Nanobody variants against the transcriptional regulator BetI

The target was the HTH-type transcriptional regulator BetI from Hyphomicrobiales.

Target sequence: MAKRSIKEMRRDELMDAAIEVIGEVGLVNATVAAIAGKAGMSAGLVNHYFDSKQELLALAMRNLSNLFRKDILDILPADATPGERLRAIVDGSFSPQHFRGAKREAWMQFMMASQSEPAIRHLMRVTGARFVSNIRYAVKGLVPESEIDDVADGIAAMIDGFFWQIAADYDEEDFERARRICWRYVCLVIPSAGSAGQTARAVP

Starting nanobody, numbered sequentially along the chain: QLQLVESGGGLVQAGGSMRLSCAASGSVSRYYMGWHRQAPGKQRELVAAIFAHLIRYDDSVKGRFTISRDNTKNTVYLQMNSLKVEDTAVYYCARNVWFSGYKEYWGQGTQVTVSS

Modelled complex:
């Protein structure tokens, strides 16, 4: 974005502050006043940008998802092949920054809230569907049309399983292990993804 | 396929105690696991949930109910003490996944009836 309005900048600052506050004190204690204070704004000014606490929390969750997607996009080559796109999705999904500090806690808090908050549940469903759709886009053309959904769902389920295990109780070795295991699975279900851009690596 | 099977429900007098079990066909460790309930004519509501170090209770059951899990048995428990008539409901066990399209896995439910 070459330029952003002052309103857009303030909304971004508030969404970042919301993630920090949620991570520090949890969703229940993440009041508008606490978020405003973290952002260096008055509660009255925050109400100018958001109609309710519920709206602010929903946008914070969307921001958290966007930060997750940015880590994938940052390692995606220009004019990426479908195989390179799948590799970026796997590698970017297990970037350590997702699993540290306020971001880790915020992911866990939103997962918990989705069971009792219909708006949060809806956002998680949309976000998850978008993630699977991005995988489906990369799989298209690499497998028969009739297999795209099953293959994409399988890859997504593998990533999802490791993501929440690591979020729950991680070890630093888990990031590389998850990337390796998930990529091996991709190569088993889509052999062309592993062979099309793959060069033999020296192994000790 | 992941299967969740609830057990332990039944009839109990007000003030009594009961323990529900949710047996999973796969791992329950490091996943969100929750107990929900649905009373006649009402919406399904969260009762208690466990996810790593986080435990959450609905305000109406806090201090009376305890969620726990046994990872070696792939089982989640709900210990219910000081039961009230308003706790009467069908109780469901649930597990969620997120990035695979936000899918919910539910058991078939177990009836808990609290008589006065």
């Amino acid at each position: 974005m070459a330029k952003r309005s002052i309103k857009e900048m303030r909304r971004d600052e508030l969404m970042d502050a919301a993630i920090e506050v949620i991570g520090e004190v949890g969703l229940v204690n993440a009041t508008v006043a606490a978020i405003a204070g973290k952002a260096g704004m008055s509660a009255g000014l925050v109400n100018h940008y958001f109609d309710s606490k519920q709206e602010l929390l929903a946008l914070a969750m969307r921001n958290l998802s966007n930060l997750f997607r940015k880590d994938i996009l940052d390692i995606l080559p220009a004019d990426a092949t479908p195989g390179e796109r799948l590799r970026a999705i796997v590698d970017g999904s297990f970037s350590p920054q997702h699993f540290r500090g306020a971001k880790r806690e915020a992911w866990m808090q939103f997962m918990m809230a989705s069971q009792s908050e219909p708006a949060i549940r809806h956002l998680m469903r949309v976000t998850g569907a978008r993630f699977v759709s991005n995988i489906r886009y990369a799989v298209k053309g690499l497998v028969p049309e009739s297999e795209i959904d099953d293959v994409a769902d399988g890859i997504a389920a593998m990533i999802d399983g490791f993501f929440w295990q690591i979020a729950a109780d991680y070890d630093e070795e888990d990031f590389e292990r998850a990337r390796r295991i998930c990529w091996r699975y991709v190569c088993l279900v889509i052999p062309s993804a592993g062979s099309a851009g793959q060069t033999a690596r020296a192994v000790p | 396929q992941l299967q969740l099977v609830e057990s332990g429900g039944g009839l109990v007098q007000a003030g009594g105690s009961m323990r529900l079990s949710c047996a999973a066909s796969g791992s329950v460790s490091r996943y969100y696991m929750g107990w929900h309930r649905q009373a006649p004519g009402k919406q399904r509501e969260l009762v208690a949930a466990i996810f790593a170090h986080l435990i959450r209770y609905d305000d109406s059951v806090k201090g009376r109910f305890t969620i726990s899990r046994d990872n070696t048995k792939n089982t989640v428990y709900l210990q219910m003490n000081s039961l009230k008539v308003e706790d009467t409901a069908v109780y469901y066990c649930a597990r969620n996944v997120w990035f695979s399209g936000y899918k919910e896995y539910w058991g078939q439910g177990t009836q808990v009836t609290v008589s006065s």

All structures were generated by a model, and the effects on binding were predicted from those interfaces rather than measured.

The first mutant combined R56W in CDR2 with Y102R in CDR3. R56 had touched target M112 and hydrogen-bonded to S116, while Y102 had hydrogen-bonded to target S114 and lain against R121, M124 and R125. The pair was expected to leave affinity about unchanged, and the starting design remained the current lead. W56 rested on target S116, and R102 only grazed target A156, A157 and D160. The contacts did not explain why the lost interactions cost so little.

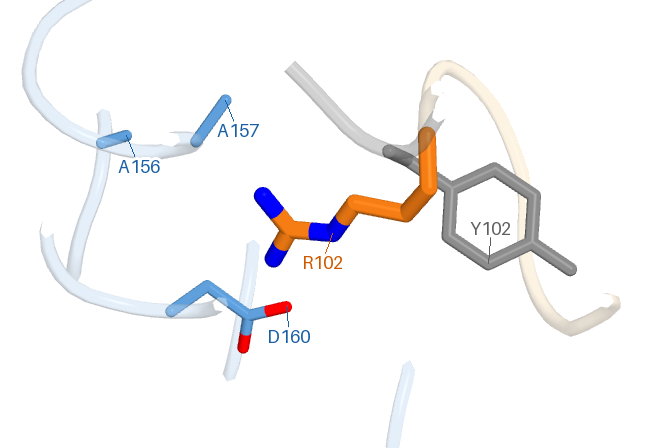
Y102R near target A156, A157 and D160, with the old binder laid onto the new pose, the old side chain gray, the new one orange and target residues blue. Each close-up shows one of several predicted models, with close polar atoms joined by dashes; the text counts only contacts that most of the models share.

H53F replaced a CDR2 histidine that hydrogen-bonded to target E105 and leaned on M108. A large reduction in affinity was expected, and the edit was dropped. The mutant could not be placed reliably on the target. Phenylalanine keeps a ring but cannot hydrogen-bond to glutamate, which may account for the loss.

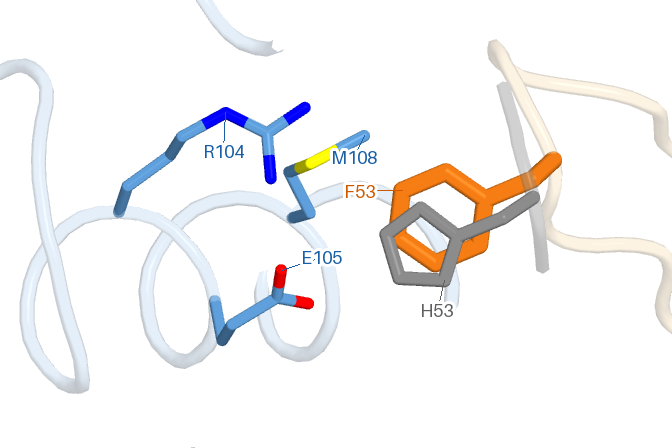
H53F beside target R104, E105 and M108.

R30D in CDR1 was paired with E104D in CDR3. R30 had rested against target Q165, and E104 had formed salt bridges with target R121 and R125. Together the edits were expected to reduce affinity sharply, so neither was kept. No dependable structure emerged. Either the charge reversal near target D169 or the shorter reach toward the two arginines could have been responsible.

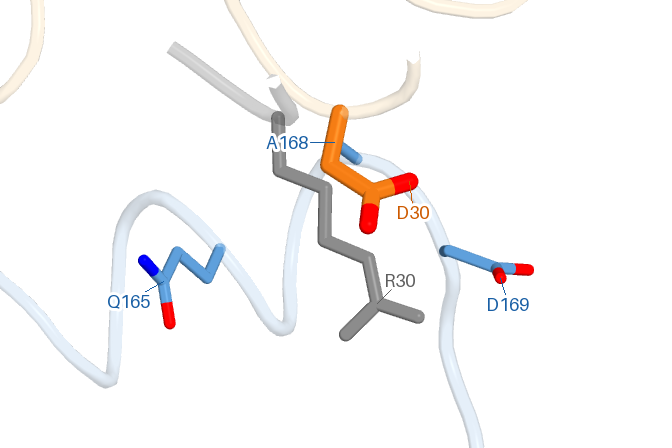
R30D with target Q165, A168 and D169.

H53S put a small polar residue in place of the histidine that contacted target E105 and M108. It was expected to reduce affinity, and H53 stayed. The binding geometry was uncertain. Serine can form hydrogen bonds, but it was probably too short to reach the glutamate and cover the methionine as the imidazole ring had.

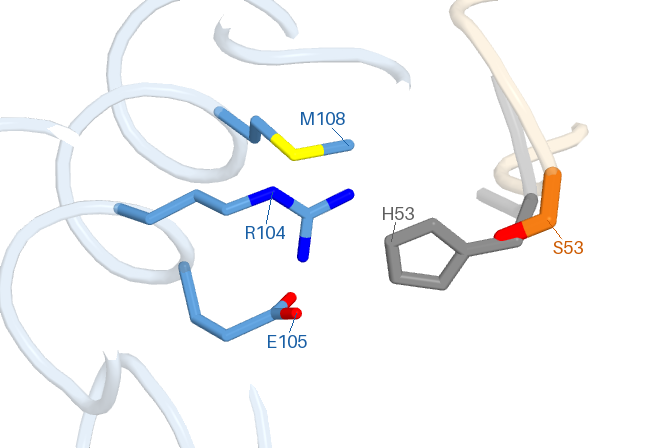
H53S beside target R104, E105 and M108.

V97W enlarged a CDR3 residue that had only brushed target D160. Expected affinity was essentially the same, and the current lead was retained. W97 made marginal contact with target M111, while binder N96 gained packing against target Q115. The indole apparently found little surface to bury.

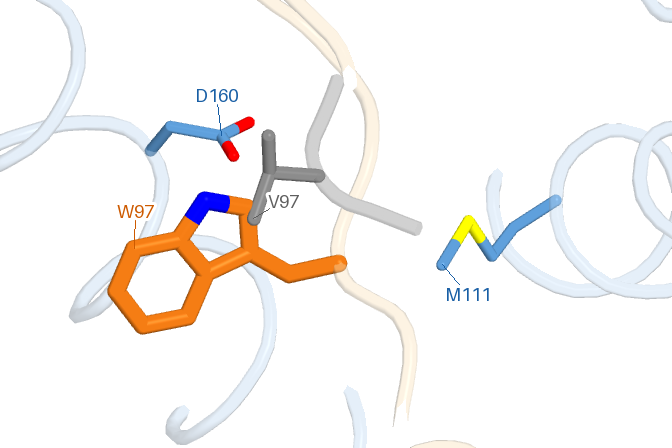
V97W near target M111 and D160.

The next mutant carried A49Y in CDR2 and S100M in CDR3. A49 had lightly touched target M112, and S100 had skimmed target V132, A156, A157 and D160. This combination was expected to reduce affinity greatly and was discarded. Its contacts could not be assigned with confidence. Both edits added bulk close to target helices, so crowding was plausible at either site.

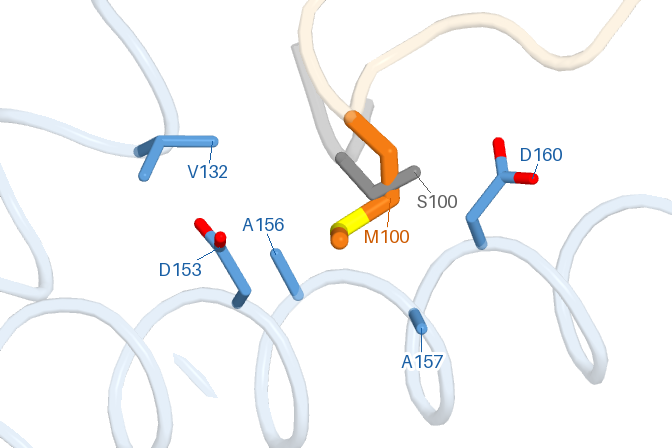
S100M among target V132, D153, A156, A157 and D160.

W98F changed a CDR3 tryptophan that packed against target W107, M111, M124, T127 and W164 and hydrogen-bonded to the M124 backbone. The edit was expected to enhance affinity, and this mutant became the current lead. F98 made only light contact with target M111, D160 and W164, while binder N96 gained packing on target Q115. These sparser contacts did not explain the gain, although a smaller ring may have been easier to fit between the helices.

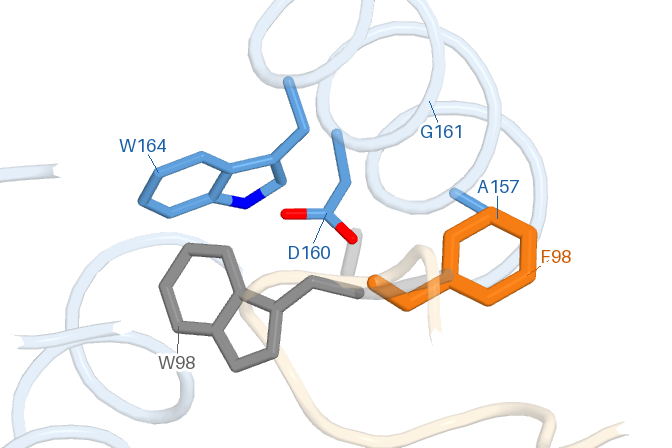
W98F near target A157, D160, G161 and W164, with the old binder laid onto the new pose.

F99W altered the adjacent CDR3 residue, which in the current lead lay against target D160 and bonded to it through the binder backbone. Enhanced affinity was again expected, so the edit was carried forward with W98F. W99 kept both interactions and also packed against target F68, W107, T127, F131 and F163. Binder S100 gained contact with target A156, binder N96 exchanged target Q115 for M111, and binder R30 lost target D169. The larger indole probably filled this mostly aromatic pocket more completely.

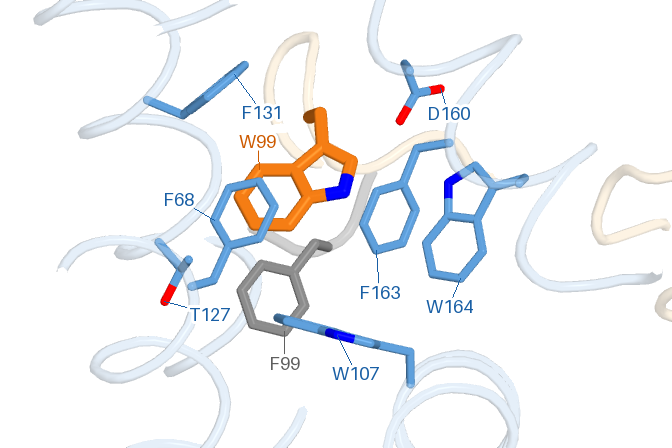
F99W among target F68, W107, T127, F131, D160, F163 and W164, with the old binder laid onto the new pose.

V97A trimmed a CDR3 side chain lying at the edge of contact with target M111 and D160. It was expected to enhance affinity and joined W98F and F99W in the current lead. A97 touched the same residues just as faintly, so direct contacts offered no explanation for the improvement.

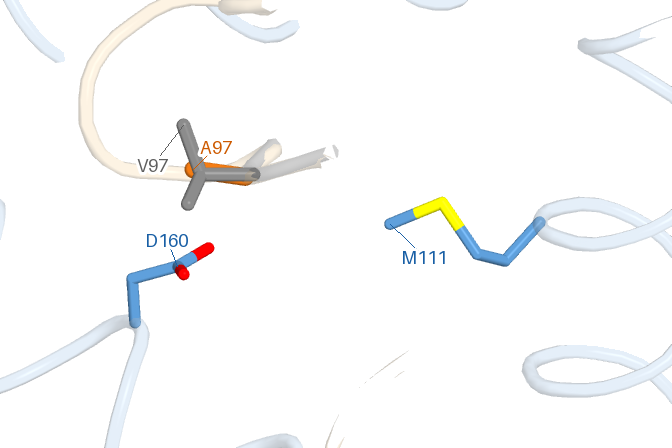
V97A near target M111 and D160.

W99F restored phenylalanine where the binder's tryptophan had contacted target F68, W107, T127, F131, D160 and F163. The expected reduction in affinity was large, and W99 was retained. F99 preserved the backbone hydrogen bond and much of the packing but no longer reached target W107 or T127. Binder S100 also lost its packing on target A156 and A157. The indole thus seemed both to fill the pocket and to help seat the neighboring residue.

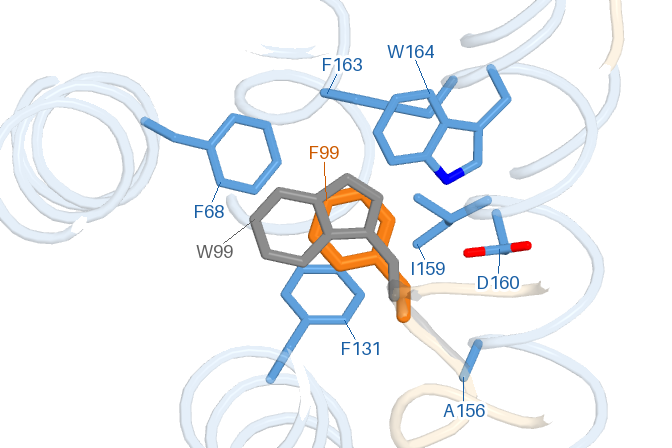
W99F among target F68, F131, A156, I159, D160, F163 and W164.

R56W was then made alone, replacing the CDR2 arginine that hydrogen-bonded to target S116. This mutant was expected to reduce affinity and was set aside. W56 both bonded to and packed against that serine, but the nanobody shifted. Binder R30 gained a salt bridge to target D174 and binder F51 reached target A168, whereas binder Y31, A49 and F98 lost target G161, M112 and W107, respectively. Accommodating the bulky ring may have cost more across the interface than it returned locally.

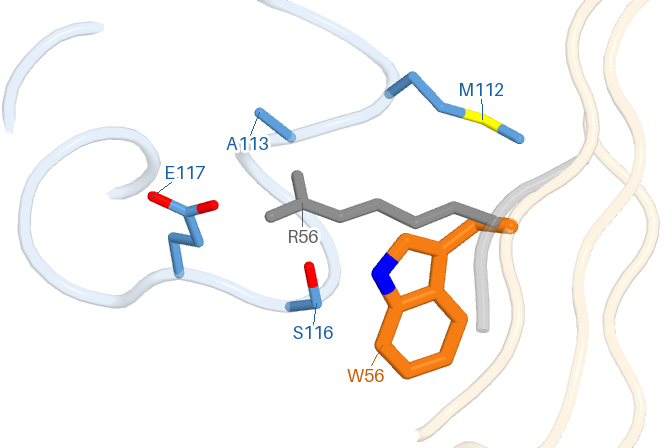
R56W beside target M112, A113, S116 and E117.

Y32R introduced a charge in CDR1, where tyrosine had packed against target M111, M112 and Q115. Affinity was expected to fall steeply, and the current lead stood. Modelling gave no trustworthy placement. A guanidinium group would probably be costly to bury against two methionines.

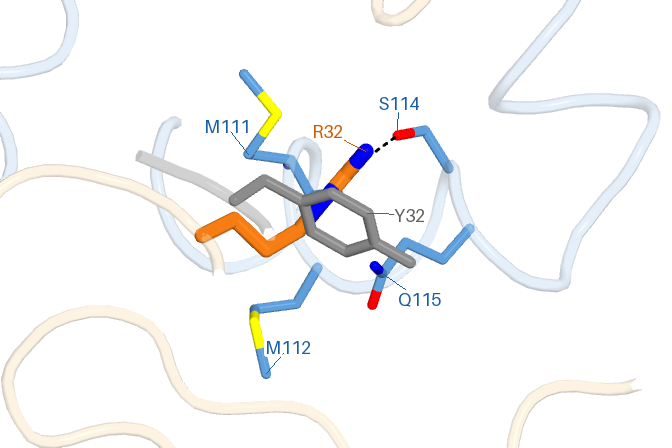
Y32R with target M111, M112, S114 and Q115.

H53R in CDR2 came together with G101L in CDR3. H53 had engaged target E105 and M108, while G101 had lain just within reach of target G128, A129 and V132. The two edits were expected to reduce affinity severely and were rejected. With the complex poorly defined, the cause remained open. Arginine may have fitted badly despite a charge complementary to the glutamate, or leucine may have crowded the target helix.

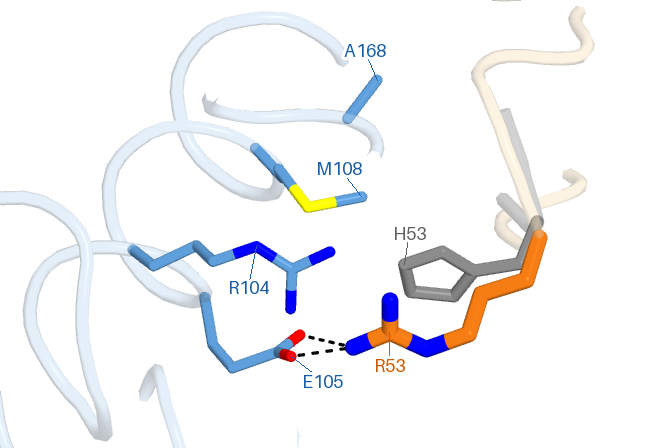
H53R beside target R104, E105, M108 and A168.

S100P placed proline in CDR3 where serine had packed against target A156 and A157. A marked reduction in affinity was expected, so serine was kept. The nanobody moved, leaving P100 in slight contact with target M111 and Q115. Binder R30, F51 and W99 gained target D174, A168 and M111, respectively, while binder Y31, A49 and F51 lost target G161, M112 and M111. Proline restricts the backbone and lacks an amide hydrogen, which probably disfavored the loop's previous shape.

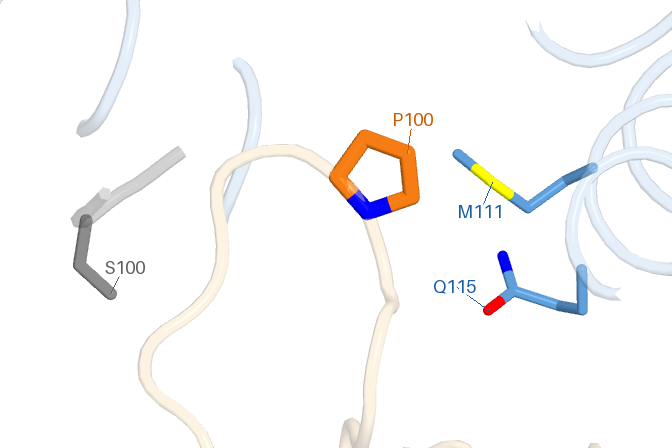
S100P near target M111 and Q115, with the old binder laid onto the new pose.

L54H exchanged a CDR2 leucine that sat against target M108, Q109 and M112. The edit was expected to reduce affinity greatly and was not adopted. H54 nevertheless hydrogen-bonded to target E105 and Q109 and still touched both methionines. The new bonds may not have repaid the cost of removing water from a polar ring on this largely hydrophobic patch.

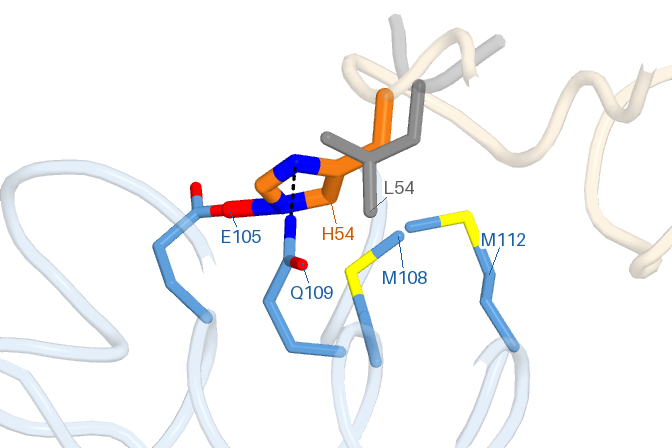
L54H against target E105, M108, Q109 and M112.

I55M changed a CDR2 residue that scarcely touched target M112. Here too a large reduction in affinity was expected, and the current lead was unchanged. M55 remained peripheral, but the binder was repositioned. Its R30, F51 and W99 gained target D174, A168 and W164, respectively, while its Y31, A49 and N96 lost target G161, M112 and M111. The branched isoleucine may have supported the conformation of CDR2, since its own contact did not account for the effect.

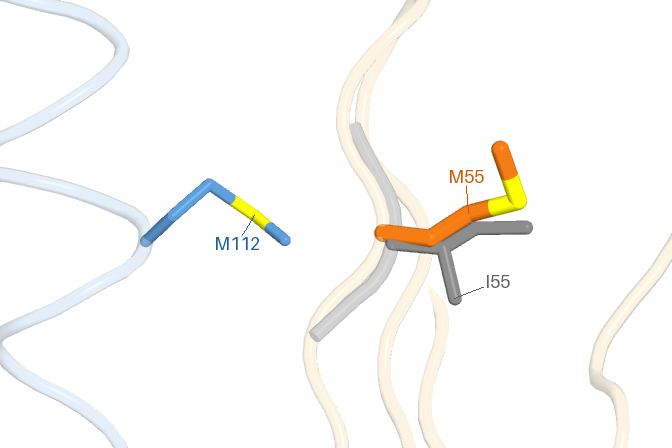
I55M near target M112.

W99M substituted a flexible side chain for the CDR3 indole lodged among target F68, W107, T127, F131, D160 and F163. It was expected to reduce affinity, and tryptophan stayed. M99 kept the backbone bond to target D160 but, like phenylalanine, missed target W107 and T127. Binder Y31 also lost target G161. Both replacements suggested that the reach of tryptophan mattered more than aromatic character alone.

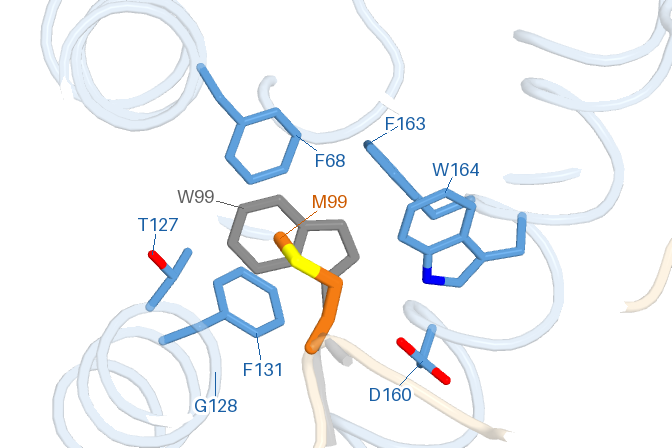
W99M among target F68, T127, G128, F131, D160, F163 and W164.

Y32L in CDR1 was combined with A97V in CDR3. Y32 had packed against target M111, M112 and Q115, and A97 had grazed target M111 and D160. The pair was expected to enhance affinity, making this mutant the current lead. L32 and V97 kept their predecessors' contacts. Binder F98 gained packing on target M111, and binder S100 formed backbone and side-chain hydrogen bonds to target D160, although binder F51 and N96 lost target M112 and M111, respectively. Because valine was restored, only Y32L separated this mutant from the earlier, lower-ranked lead carrying W98F and F99W. That comparison suggested that a compact aliphatic residue suited the methionine surface better than tyrosine did.

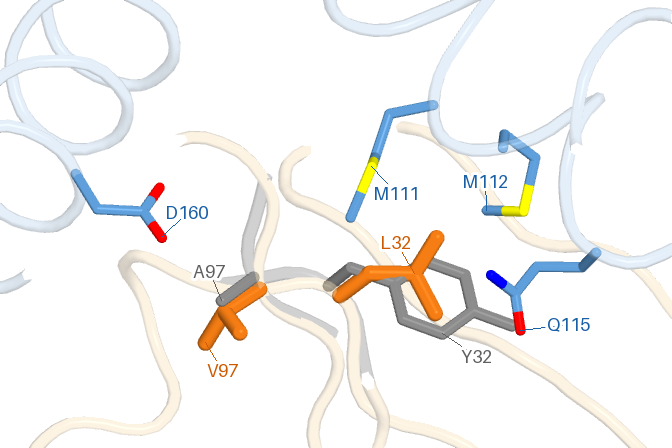
Y32L and A97V with target M111, M112, Q115 and D160.

The best design overall therefore differed from the start by Y32L, W98F and F99W. Together these edits were expected to enhance affinity greatly, and the interface was modelled with confidence.

Final sequence: QLQLVESGGGLVQAGGSMRLSCAASGSVSRYLMGWHRQAPGKQRELVAAIFAHLIRYDDSVKGRFTISRDNTKNTVYLQMNSLKVEDTAVYYCARNVFWSGYKEYWGQGTQVTVSS

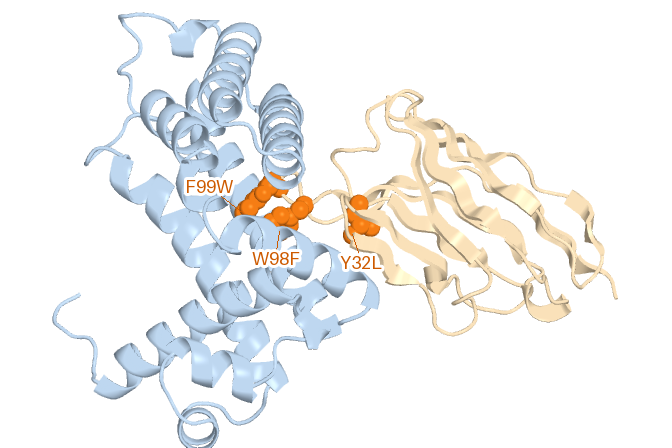
The whole final complex, with the target pale blue, the binder pale orange and the side chains changed by Y32L, W98F and F99W as orange spheres.

Overall, the predictions favored a binder that set two adjacent CDR3 aromatic residues among the helices of BetI, each sized to its own site. Position 99 favored tryptophan, which reached target W107 and T127 as well as F68, F131 and F163. Position 98 favored the smaller phenylalanine, which in the final model packed against target W107, M111, M124, T127, G128 and W164. The backbones of binder F98, W99 and S100, along with the S100 hydroxyl, hydrogen-bonded to target D160.

The target surface formed by M108, M111 and M112 favored nonpolar partners, supplied by binder L32, F51 and L54. At its edge, binder H53 paired a hydrogen bond to target E105 with packing on M108, and no tested replacement matched it. Binder R56 and Y102 added hydrogen bonds to target S114 through S116, although replacing both had been about neutral in the starting design.

The predictions disfavored arginine at binder position 32, histidine at 54, methionine at 55, proline at 100, smaller residues at 99 and, as a single edit, tryptophan at 56. Added bulk at 49, 100 or 101 and aspartate at 30 or 104 also fared poorly, but were tested only in pairs. Extra contacts or hydrogen bonds alone were an unreliable guide to predicted affinity, particularly when they came with a displaced binder or put a polar group against the methionines.